# Editing a minibinder against a DUF371 protein

The target is a DUF371 domain-containing protein from Methanomicrobiales, and the binder is a helical minibinder of 67 residues.

Target sequence: MGIIRAEERVICYGHPNVRAEHKSTFEITCEENLSVKGTCIIGVSADKGAAGLSDIFRKTLCNDGAVLKTRLSVGNMTHTILSDGSGAFTLSHPTDLVWRRSTFVCPRTIGIYSDTVANKIPDGIISLLKDGAEMIVDLEVSFNPEVQSPSVLLPEGFFHTVEGCRCPSHKE

Starting binder: NPEERKQRLLAFIQEVYEEAKKYSPKIAEDLKDFYDDIEEADPDDVTIMTMAEGHAERLEQRVKALQ

Folding the sequences together gives this model.
Amino acid sequence: MGIIRAEERVICYGHPNVRAEHKSTFEITCEENLSVKGTCIIGVSADKGAAGLSDIFRKTLCNDGAVLKTRLSVGNMTHTILSDGSGAFTLSHPTDLVWRRSTFVCPRTIGIYSDTVANKIPDGIISLLKDGAEMIVDLEVSFNPEVQSPSVLLPEGFFHTVEGCRCPSHKE
Amino acid sequence: NPEERKQRLLAFIQEVYEEAKKYSPKIAEDLKDFYDDIEEADPDDVTIMTMAEGHAERLEQRVKALQ
């Protein structure tokens, strides 16, 4: 049994309001409008969100130990981001894709522990995106099912229990 | 109210971060990045807020395991 690989392409566009200032994420969305509050959004009018990724791509990415490679192409410039997949991914958001430096997972999250986020994307790429340039986002996921992931050591029952007395949601 | 819920969550994350710094730079950095994620999150998205609260609790338990 060898390494499982899958590929996906997302096509999107820049926008004059692209700011690329967020320190912990970047985001691509199918929505056409971008307000100045969207400091993490770098691409709009995308042709798919997380839920639109192919079945084989989603199943491969939804594994602890999966590696996601993202290549952003704008004009003649490219930038590559490495991220981890996760068994916790749901990949269920209809319009959005988010890469995170953190380990937080929500329906739009497709990468965690990402090595590049909005404020680290090269300025040349950001300048073209502010002009509305087309961005090609090539995704490649790889997963070796024969390698044990260290992150699988968390207790399984931990996810079925909400016992935090200090958690704000339980203090209401 | 959702904005108050979000602010309490951010305060909790900050508290866990301060404890994590004593034991693990890696977990502390994750919490710092997570704080930034939640700061940008829509407090009216109940699914996101609930998932974020669970994530914060899981990170707290990891920090406690290092003590």

The site is mostly loop. It centres on the target's stretch from Arg100 to Arg108, with His22 to Ser24 and Thr39 nearby. The binder meets it with helices 2 and 3.

All structures and outcomes here are computed predictions, with no measured affinity behind them. Each variant is built from and compared with the working design, the best so far, and its edits are dropped unless stated otherwise. Edited residues are always the binder's.

## Phe34 to Tyr, Glu53 to Val, Glu60 to Gln

Phe34, on helix 2, packs against target Phe104, while the two helix 3 glutamates have no steady partner. In predicted binding, the variant is severely impaired. It has no reliable placement on the target. The added hydroxyl may suit a nonpolar contact poorly, but the other edits could also be responsible.

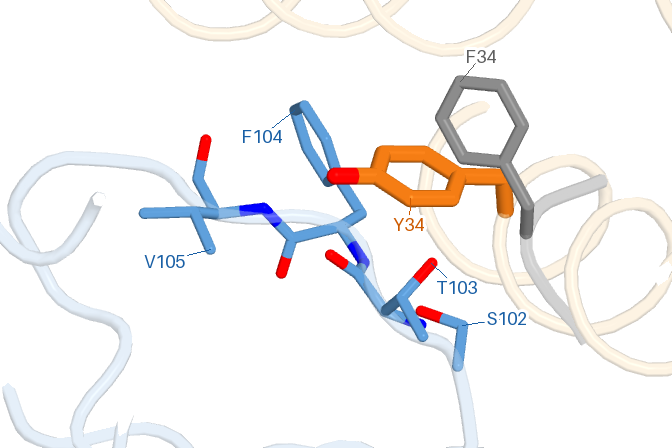
Phe34 to Tyr, overlaid on the earlier pose near target Thr103 and Phe104, with the old side chain gray, the new one orange and target residues blue. Dashes in these pictures mark polar contacts in a single prediction; the text counts only contacts that most of the models share.

## Arg58 to Ala

Arg58, on helix 3, lies against target Phe159. Carrying this edit, the binder is predicted to be stronger than the working design. Ala58 contacts target Leu154, and binder Asp36 gains packing with target Lys23. A small nonpolar group probably suits this hydrophobic patch better than a long, charged one. The edit is carried forward.

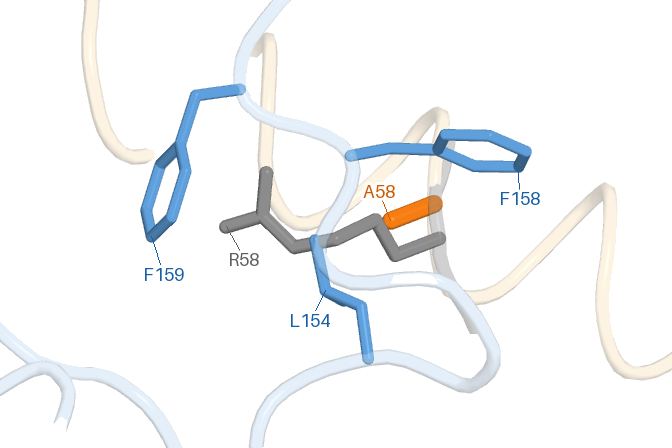
Arg58 to Ala, with target Leu154, Phe158 and Phe159.

## Ala52 to Gly, Arg62 to Ala

Both sit on helix 3, where Ala52 touches target Phe104 and Arg62 has no lasting contact. Introduced together, the edits are a predicted improvement for binding. Gly52 only grazes target Phe104, as Ala62 does target Leu153. The binder shifts, adding packing between its Asp37 and target Arg100, and between its Thr47 and target Pro107. Smaller side chains may let it settle more favorably, though neither edit can be credited alone. Both join the working design.

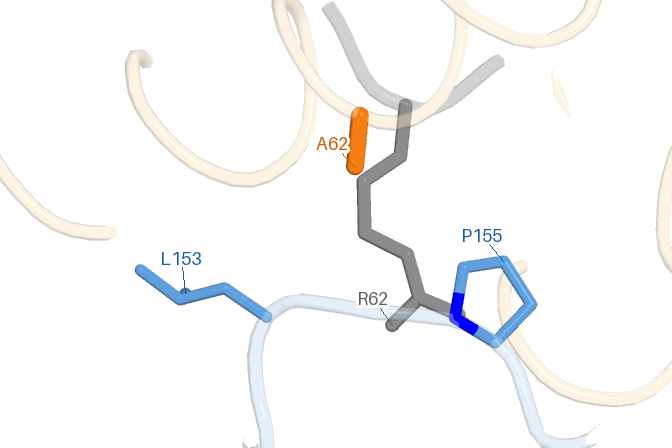
Arg62 to Ala, with target Leu153 and Pro155.

## Asp33 to Tyr, Asp36 to Tyr, Glu40 to Gly

These acids line helix 2. Asp33 forms a salt bridge with target Arg101, Asp36 makes a backbone hydrogen bond with target His22, and Glu40 hydrogen-bonds to target Thr39. Next to the working design, the variant is expected to bind far worse. No dependable pose emerges. Losing so much negative charge beside a basic surface is one plausible cause, and glycine may also loosen the helix.

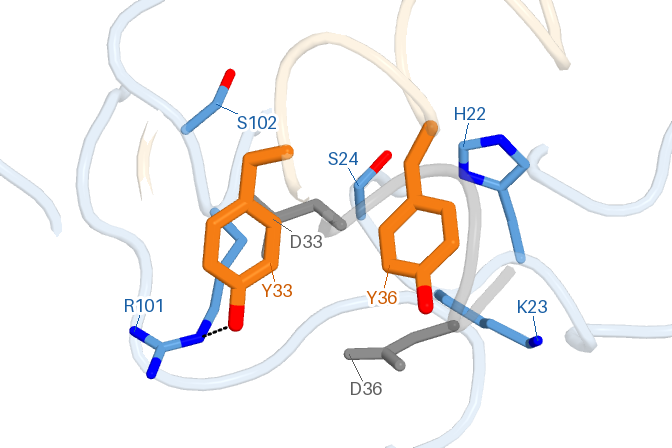
Asp33 to Tyr and Asp36 to Tyr, with target His22, Lys23, Ser24 and Arg101.

## Lys26 to Leu, Asp45 to Glu

Lys26, on helix 2, rests on target Tyr113, and Asp45, in the loop before helix 3, pairs with target Arg108. The modelled interaction loses much of its strength, and the binder's position becomes uncertain. Glutamate keeps the charge, but its extra length could upset the salt bridge or the loop. Leucine's share is unknown.

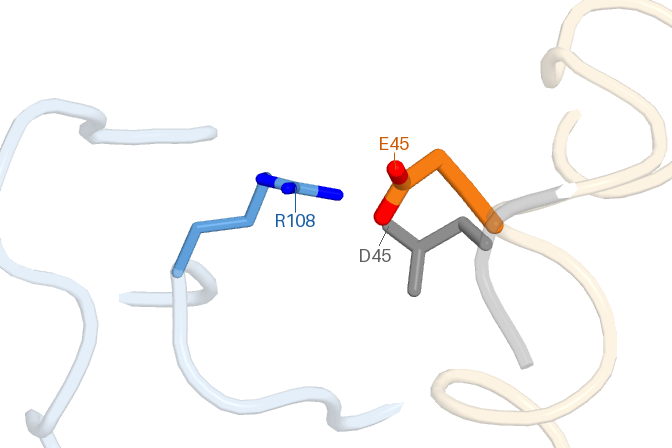
Asp45 to Glu, overlaid on the earlier pose beside target Arg108.

## Glu29 to Pro, His55 to Phe

Glu29, on helix 2, has no regular partner. His55, on helix 3, hydrogen-bonds to target Thr103 and packs against it and Phe104. With these edits, the complex is predicted to form far less readily. The model offers no trustworthy arrangement. Phenylalanine cannot make histidine's hydrogen bond and proline tends to break helices, so either could explain the loss.

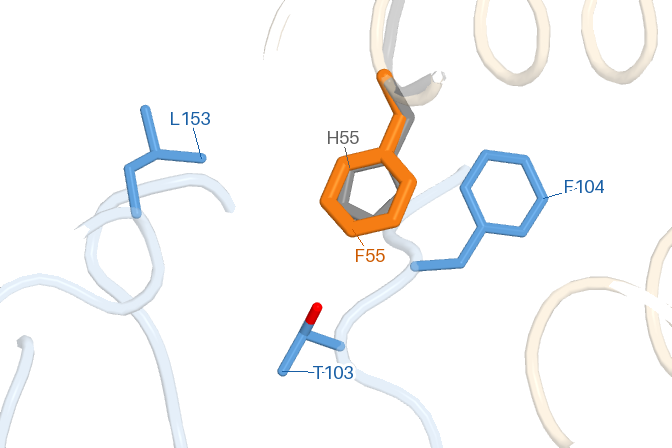
His55 to Phe, overlaid on the earlier pose with target Thr103 and Phe104.

## Asp30 to Asn, Asp33 to Pro, Ala62 to Val

Asp30, on helix 2, packs against target Thr103 and hydrogen-bonds to its side chain and backbone. Asp33 pairs with target Arg101, and Ala62 brushes target Leu153. As far as predicted binding goes, the variant is badly impaired.

Asn30 still hydrogen-bonds to target Thr103 but misses its backbone, and Pro33 has no salt bridge. The binder moves, losing polar links to target His22, Thr39 and Arg108. Val62 packs against target Leu153, Leu154 and Phe158, which seems too little to repay the disrupted polar network.

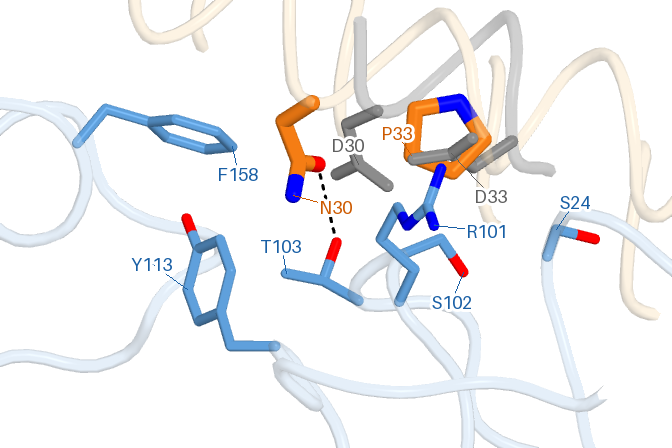
Asp30 to Asn and Asp33 to Pro, with target Arg101, Ser102, Thr103 and Phe158.

## Asp36 to Glu, Asp37 to Tyr

Asp36 touches target His22 and Lys23. Its helix 2 neighbor Asp37 hydrogen-bonds to target Ser24 and Ser102 and forms a salt bridge with Arg100. Carrying these edits, the design is predicted to be a much weaker binder, with no settled pose. A bulky, neutral ring is probably a poor replacement for a small acid among these polar partners, although Glu36 may contribute.

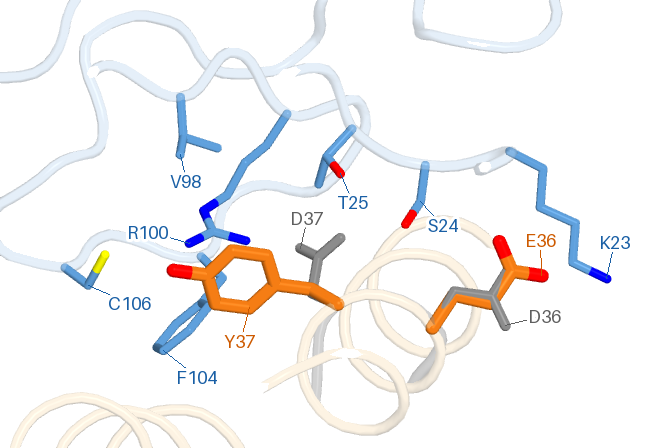
Asp36 to Glu and Asp37 to Tyr, overlaid on the earlier pose with target Lys23, Ser24 and Arg100.

## Ile27 to Val, Asp37 to Tyr, Thr47 to Ile

Ile27, on helix 2, skims target Pro155, Asp37 pairs with target Arg100, and Thr47, on helix 3, meets target Pro107. Introduced into this binder, the edits are a large predicted setback. Docking is again uncertain. Tyr37 has now fared badly with different companions, which points toward it without isolating it.

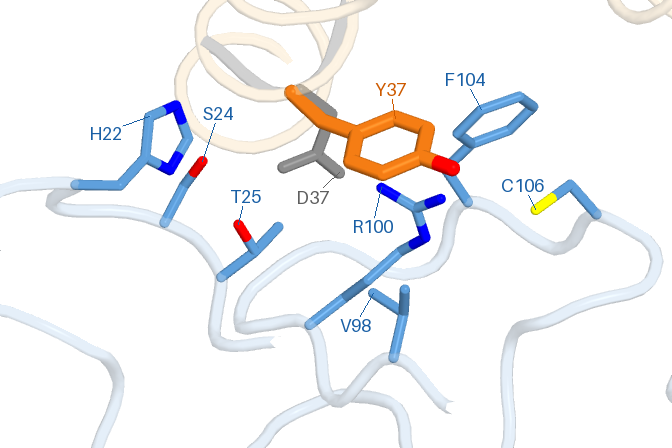
Asp37 to Tyr, overlaid on the earlier pose with target Ser24, Arg100 and Phe104.

## Asp30 to Leu, Asp33 to Thr, Asp36 to Phe

These aspartates engage target Thr103, Arg101 and His22, respectively. Compared with the working design, the variant binds far worse in the prediction. No credible pose is found. Leucine has no side-chain hydrogen bonds to offer target Thr103, and the loss of three charges may add to the damage.

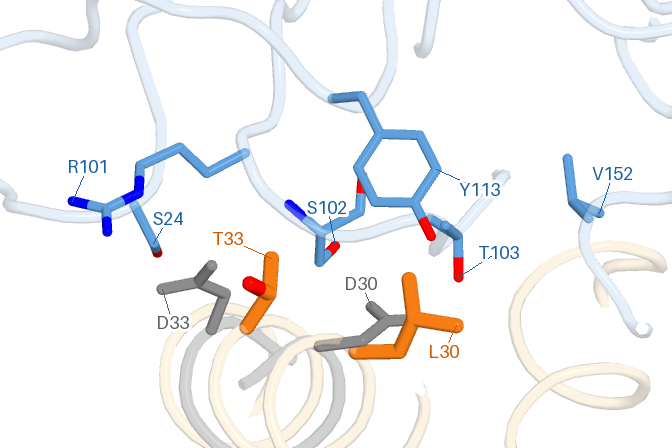
Asp30 to Leu and Asp33 to Thr, overlaid on the earlier pose with target Arg101, Ser102 and Thr103.

## Asp30 to Ser

Asp30 holds target Thr103 through packing and through hydrogen bonds to side chain and backbone. The computed interaction loses a great deal of strength. Ser30 keeps a hydrogen bond to that threonine, but the backbone bond and the packing disappear. This single edit suggests that polarity is not enough here: aspartate's reach and carboxylate appear necessary, consistent with the Asn30 and Leu30 variants.

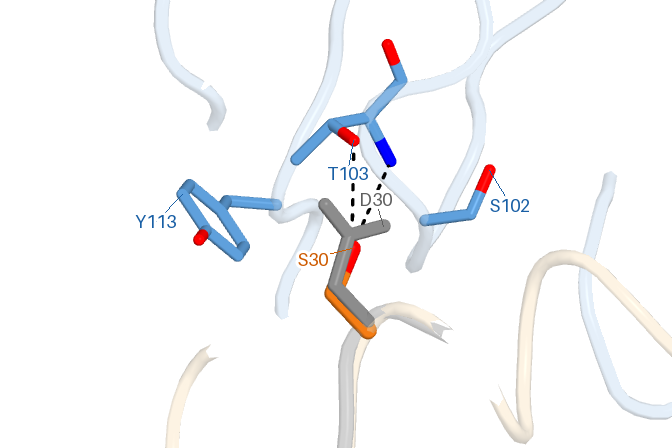
Asp30 to Ser, with the old binder overlaid on the new pose near target Ser102 and Thr103.

## Asp33 to Phe, Phe34 to Leu, Glu39 to Ser

On helix 2, Asp33 pairs with target Arg101, Phe34 packs against target Phe104, and Glu39 has no consistent contact. After these edits, the complex is expected to form much less readily. Phe33 lies against target Ser24, Arg101 and Ser102 without a salt bridge, Leu34 still reaches target Phe104, and Ser39 stays free. The binder shifts, and its Asp36 leaves target Lys23. Added bulk at 33 or the missing ring at 34 may spoil the fit.

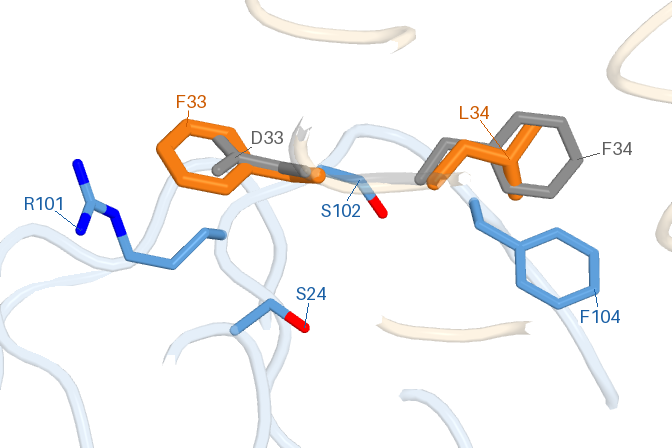
Asp33 to Phe and Phe34 to Leu, with the old binder overlaid on the new pose near target Arg101 and Phe104.

## Asp36 to Gln, His55 to Ala

Asp36 contacts target His22 and Lys23, while His55 contacts target Thr103 and Phe104. Predicted binding is greatly impaired, and the binder cannot be placed reliably. Like phenylalanine, alanine at 55 gives up the hydrogen bond to target Thr103. That is a plausible shared cause, though Gln36 is not cleared.

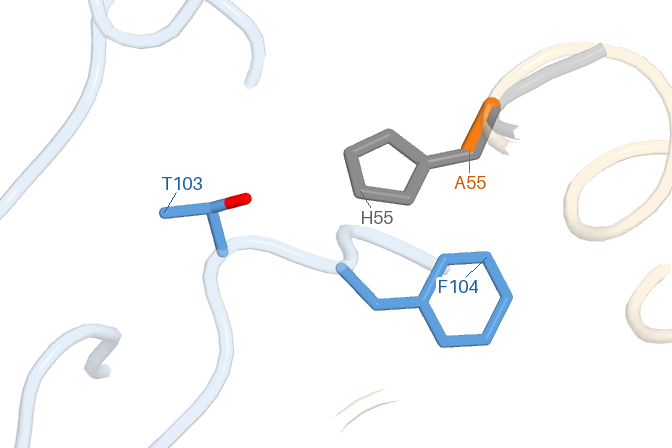
His55 to Ala, overlaid on the earlier pose with target Thr103 and Phe104.

## Asp33 to Asn

Asp33 packs against target Arg101 and Ser102 and forms a salt bridge with the arginine. Carrying this edit, the binder is predicted to be about as strong as the working design. Asn33 loses the salt bridge, keeps the packing, and adds packing and a backbone hydrogen bond with target Ser24. The charge thus seems dispensable when size and polarity are preserved. The working design keeps Asp33.

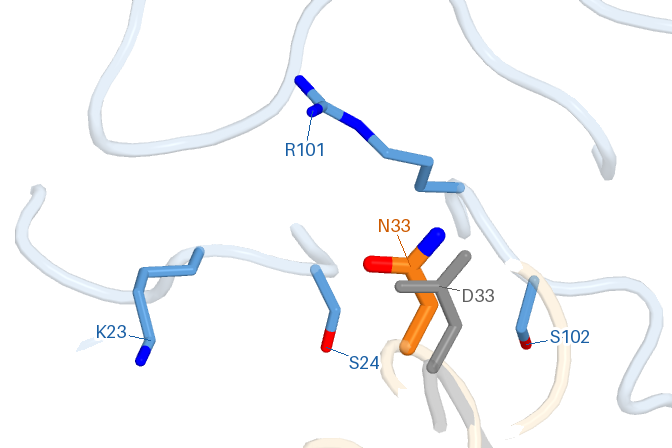
Asp33 to Asn, with target Ser24, Arg101 and Ser102.

## Lys26 to Ala, Leu66 to Phe

Lys26 lies on target Tyr113, and Leu66, near the binder's C-terminus, on target Pro155. Together, the edits are a neutral change for predicted binding. Phe66 adds target Phe159, while target Phe158 is grazed by Ala26 and packed by binder Ile27, Asp30 and Leu59. These peripheral contacts may be worth little, or may just offset the loss of target Tyr113. Neither edit is kept.

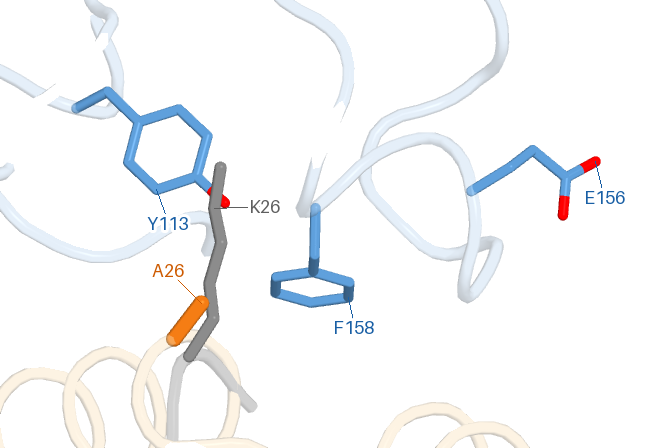
Lys26 to Ala, with target Tyr113 and Phe158.

## Asp37 to Asn

Asp37 hydrogen-bonds to target Ser24 and Ser102 and pairs with Arg100. Next to the working design, the variant is predicted to bind worse. Asn37 keeps the serine bonds and packs against target Arg100 and Phe104, but the salt bridge is gone. Binder Asp36 loses its contacts, while binder Asp33 and Glu40 gain some with target Ser24 and His22. Since the shape hardly changes, charge probably matters more here than at 33.

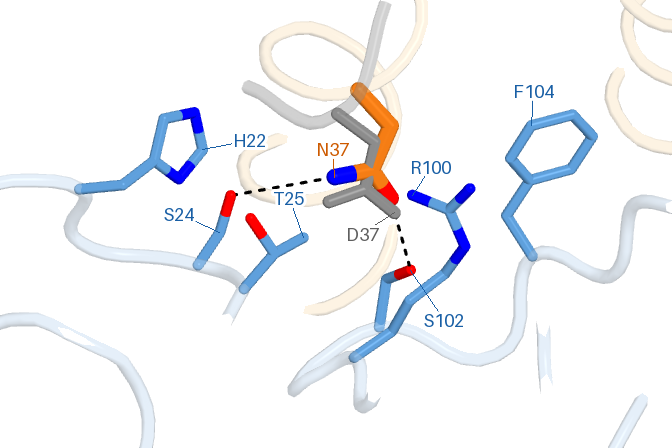
Asp37 to Asn, with target Ser24, Arg100, Ser102 and Phe104.

## Phe34 to Arg, His55 to Lys, Ala62 to Gly

Phe34 and His55 both pack against target Phe104, and Ala62 lightly touches target Leu153. The predicted interaction weakens sharply, leaving no well-defined pose. Two positive side chains around a hydrophobic ring, close to the target's own arginines, are likely unfavorable. Glycine may also destabilize helix 3.

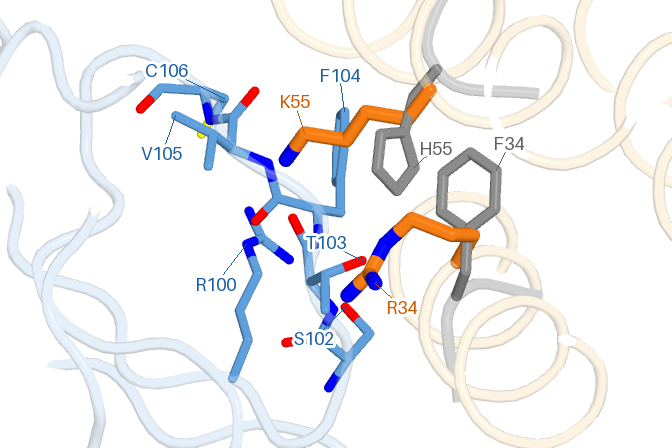
Phe34 to Arg and His55 to Lys, overlaid on the earlier pose with target Arg100, Thr103 and Phe104.

## Phe34 to Leu, Asp37 to Ser

Phe34 contacts target Phe104, and Asp37 links target Ser24, Arg100 and Ser102. With this pair of edits, the modelled complex forms far less readily. Its geometry is unresolved. Serine lacks the charge that seems useful at 37, and leucine may cover the target's ring less well, but the effects cannot be separated.

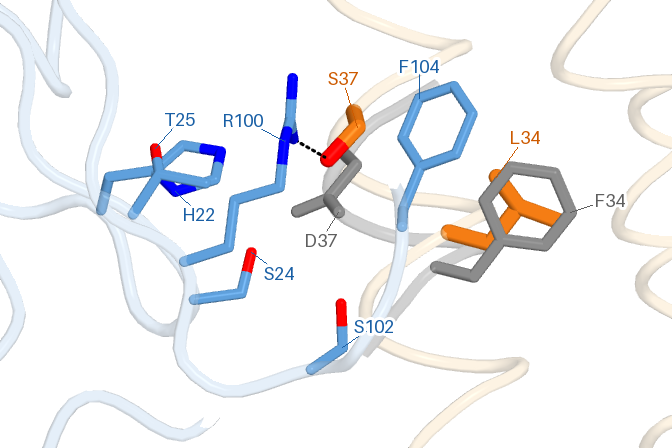
Phe34 to Leu and Asp37 to Ser, with target Ser24, Arg100, Ser102 and Phe104.

## Pro2 to Ala, Asp36 to Tyr, Ile48 to Val

Pro2, on helix 1, has no steady target contact. Asp36 makes a backbone hydrogen bond with target His22 and touches Lys23, while Ile48, on helix 3, packs against target Phe104 and Cys106. In predicted binding, the variant is improved.

Ala2 remains free, and Val48 keeps the same partners. Tyr36 preserves the old contacts and extends to target Ser24, which binder Asp33 also packs against as the pose shifts. The ring may cover this loop better, though no edit is isolated. Tyr36 also appeared in the much weaker variant with Tyr33 and Gly40, so those companions probably caused that loss. All three edits are carried forward.

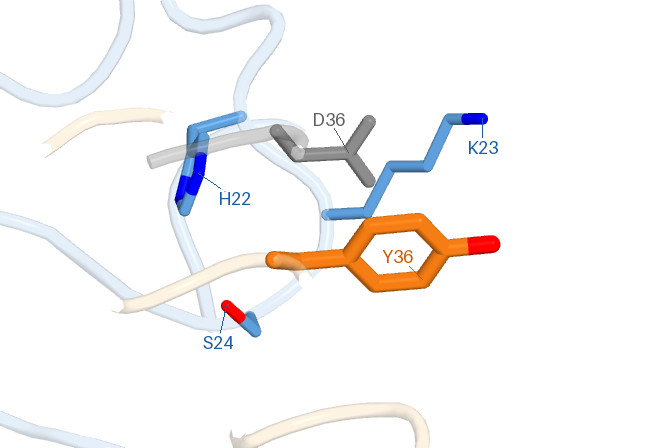
Asp36 to Tyr, with target His22, Lys23 and Ser24.

## The resulting design

This last variant is the best overall, with a confidently modelled interface and predicted binding far better than the start's. It carries Pro2 to Ala, Asp36 to Tyr, Ile48 to Val, Ala52 to Gly, Arg58 to Ala and Arg62 to Ala.

Final binder: NAEERKQRLLAFIQEVYEEAKKYSPKIAEDLKDFYYDIEEADPDDVTVMTMGEGHAEALEQAVKALQ

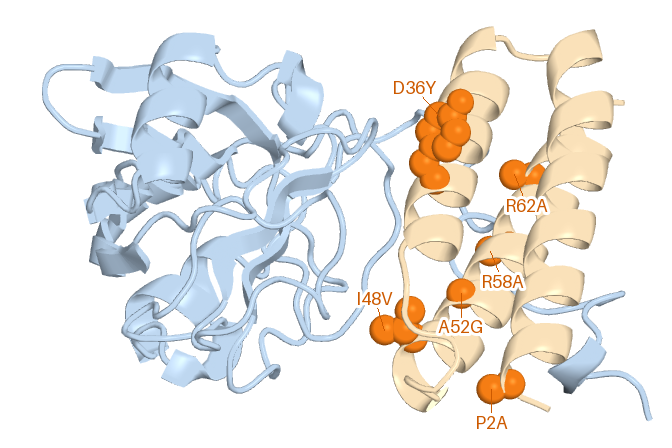
The final complex, with the target pale blue, the binder pale orange and side chains that differ from the start as orange spheres.

## What this target wants from a binder

The predictions favor aspartates at binder position 30, holding target Thr103, and at 37, pairing with target Arg100 between Ser24 and Ser102. Single edits support both. Binder position 33 accepts aspartate or asparagine, and 36 can take tyrosine. Binder Glu40 and Asp45, facing target Thr39 and Arg108, look worth keeping, although neither was edited alone.

Around target Phe104, the favored design has a nonpolar cluster of binder Phe34, Ile38, Val48 and Met51, with His55 also bonding to target Thr103. Every variant that replaced Phe34 or His55 fared far worse, always alongside other edits. Near target Leu154, the predictions favor a small side chain at binder position 58, and the best design also has small residues at 52 and 62.

The models argue against removing the acids at 30 and 37 and, less directly, against bulk at 33 or 37, positive charge around target Phe104, and proline within helix 2.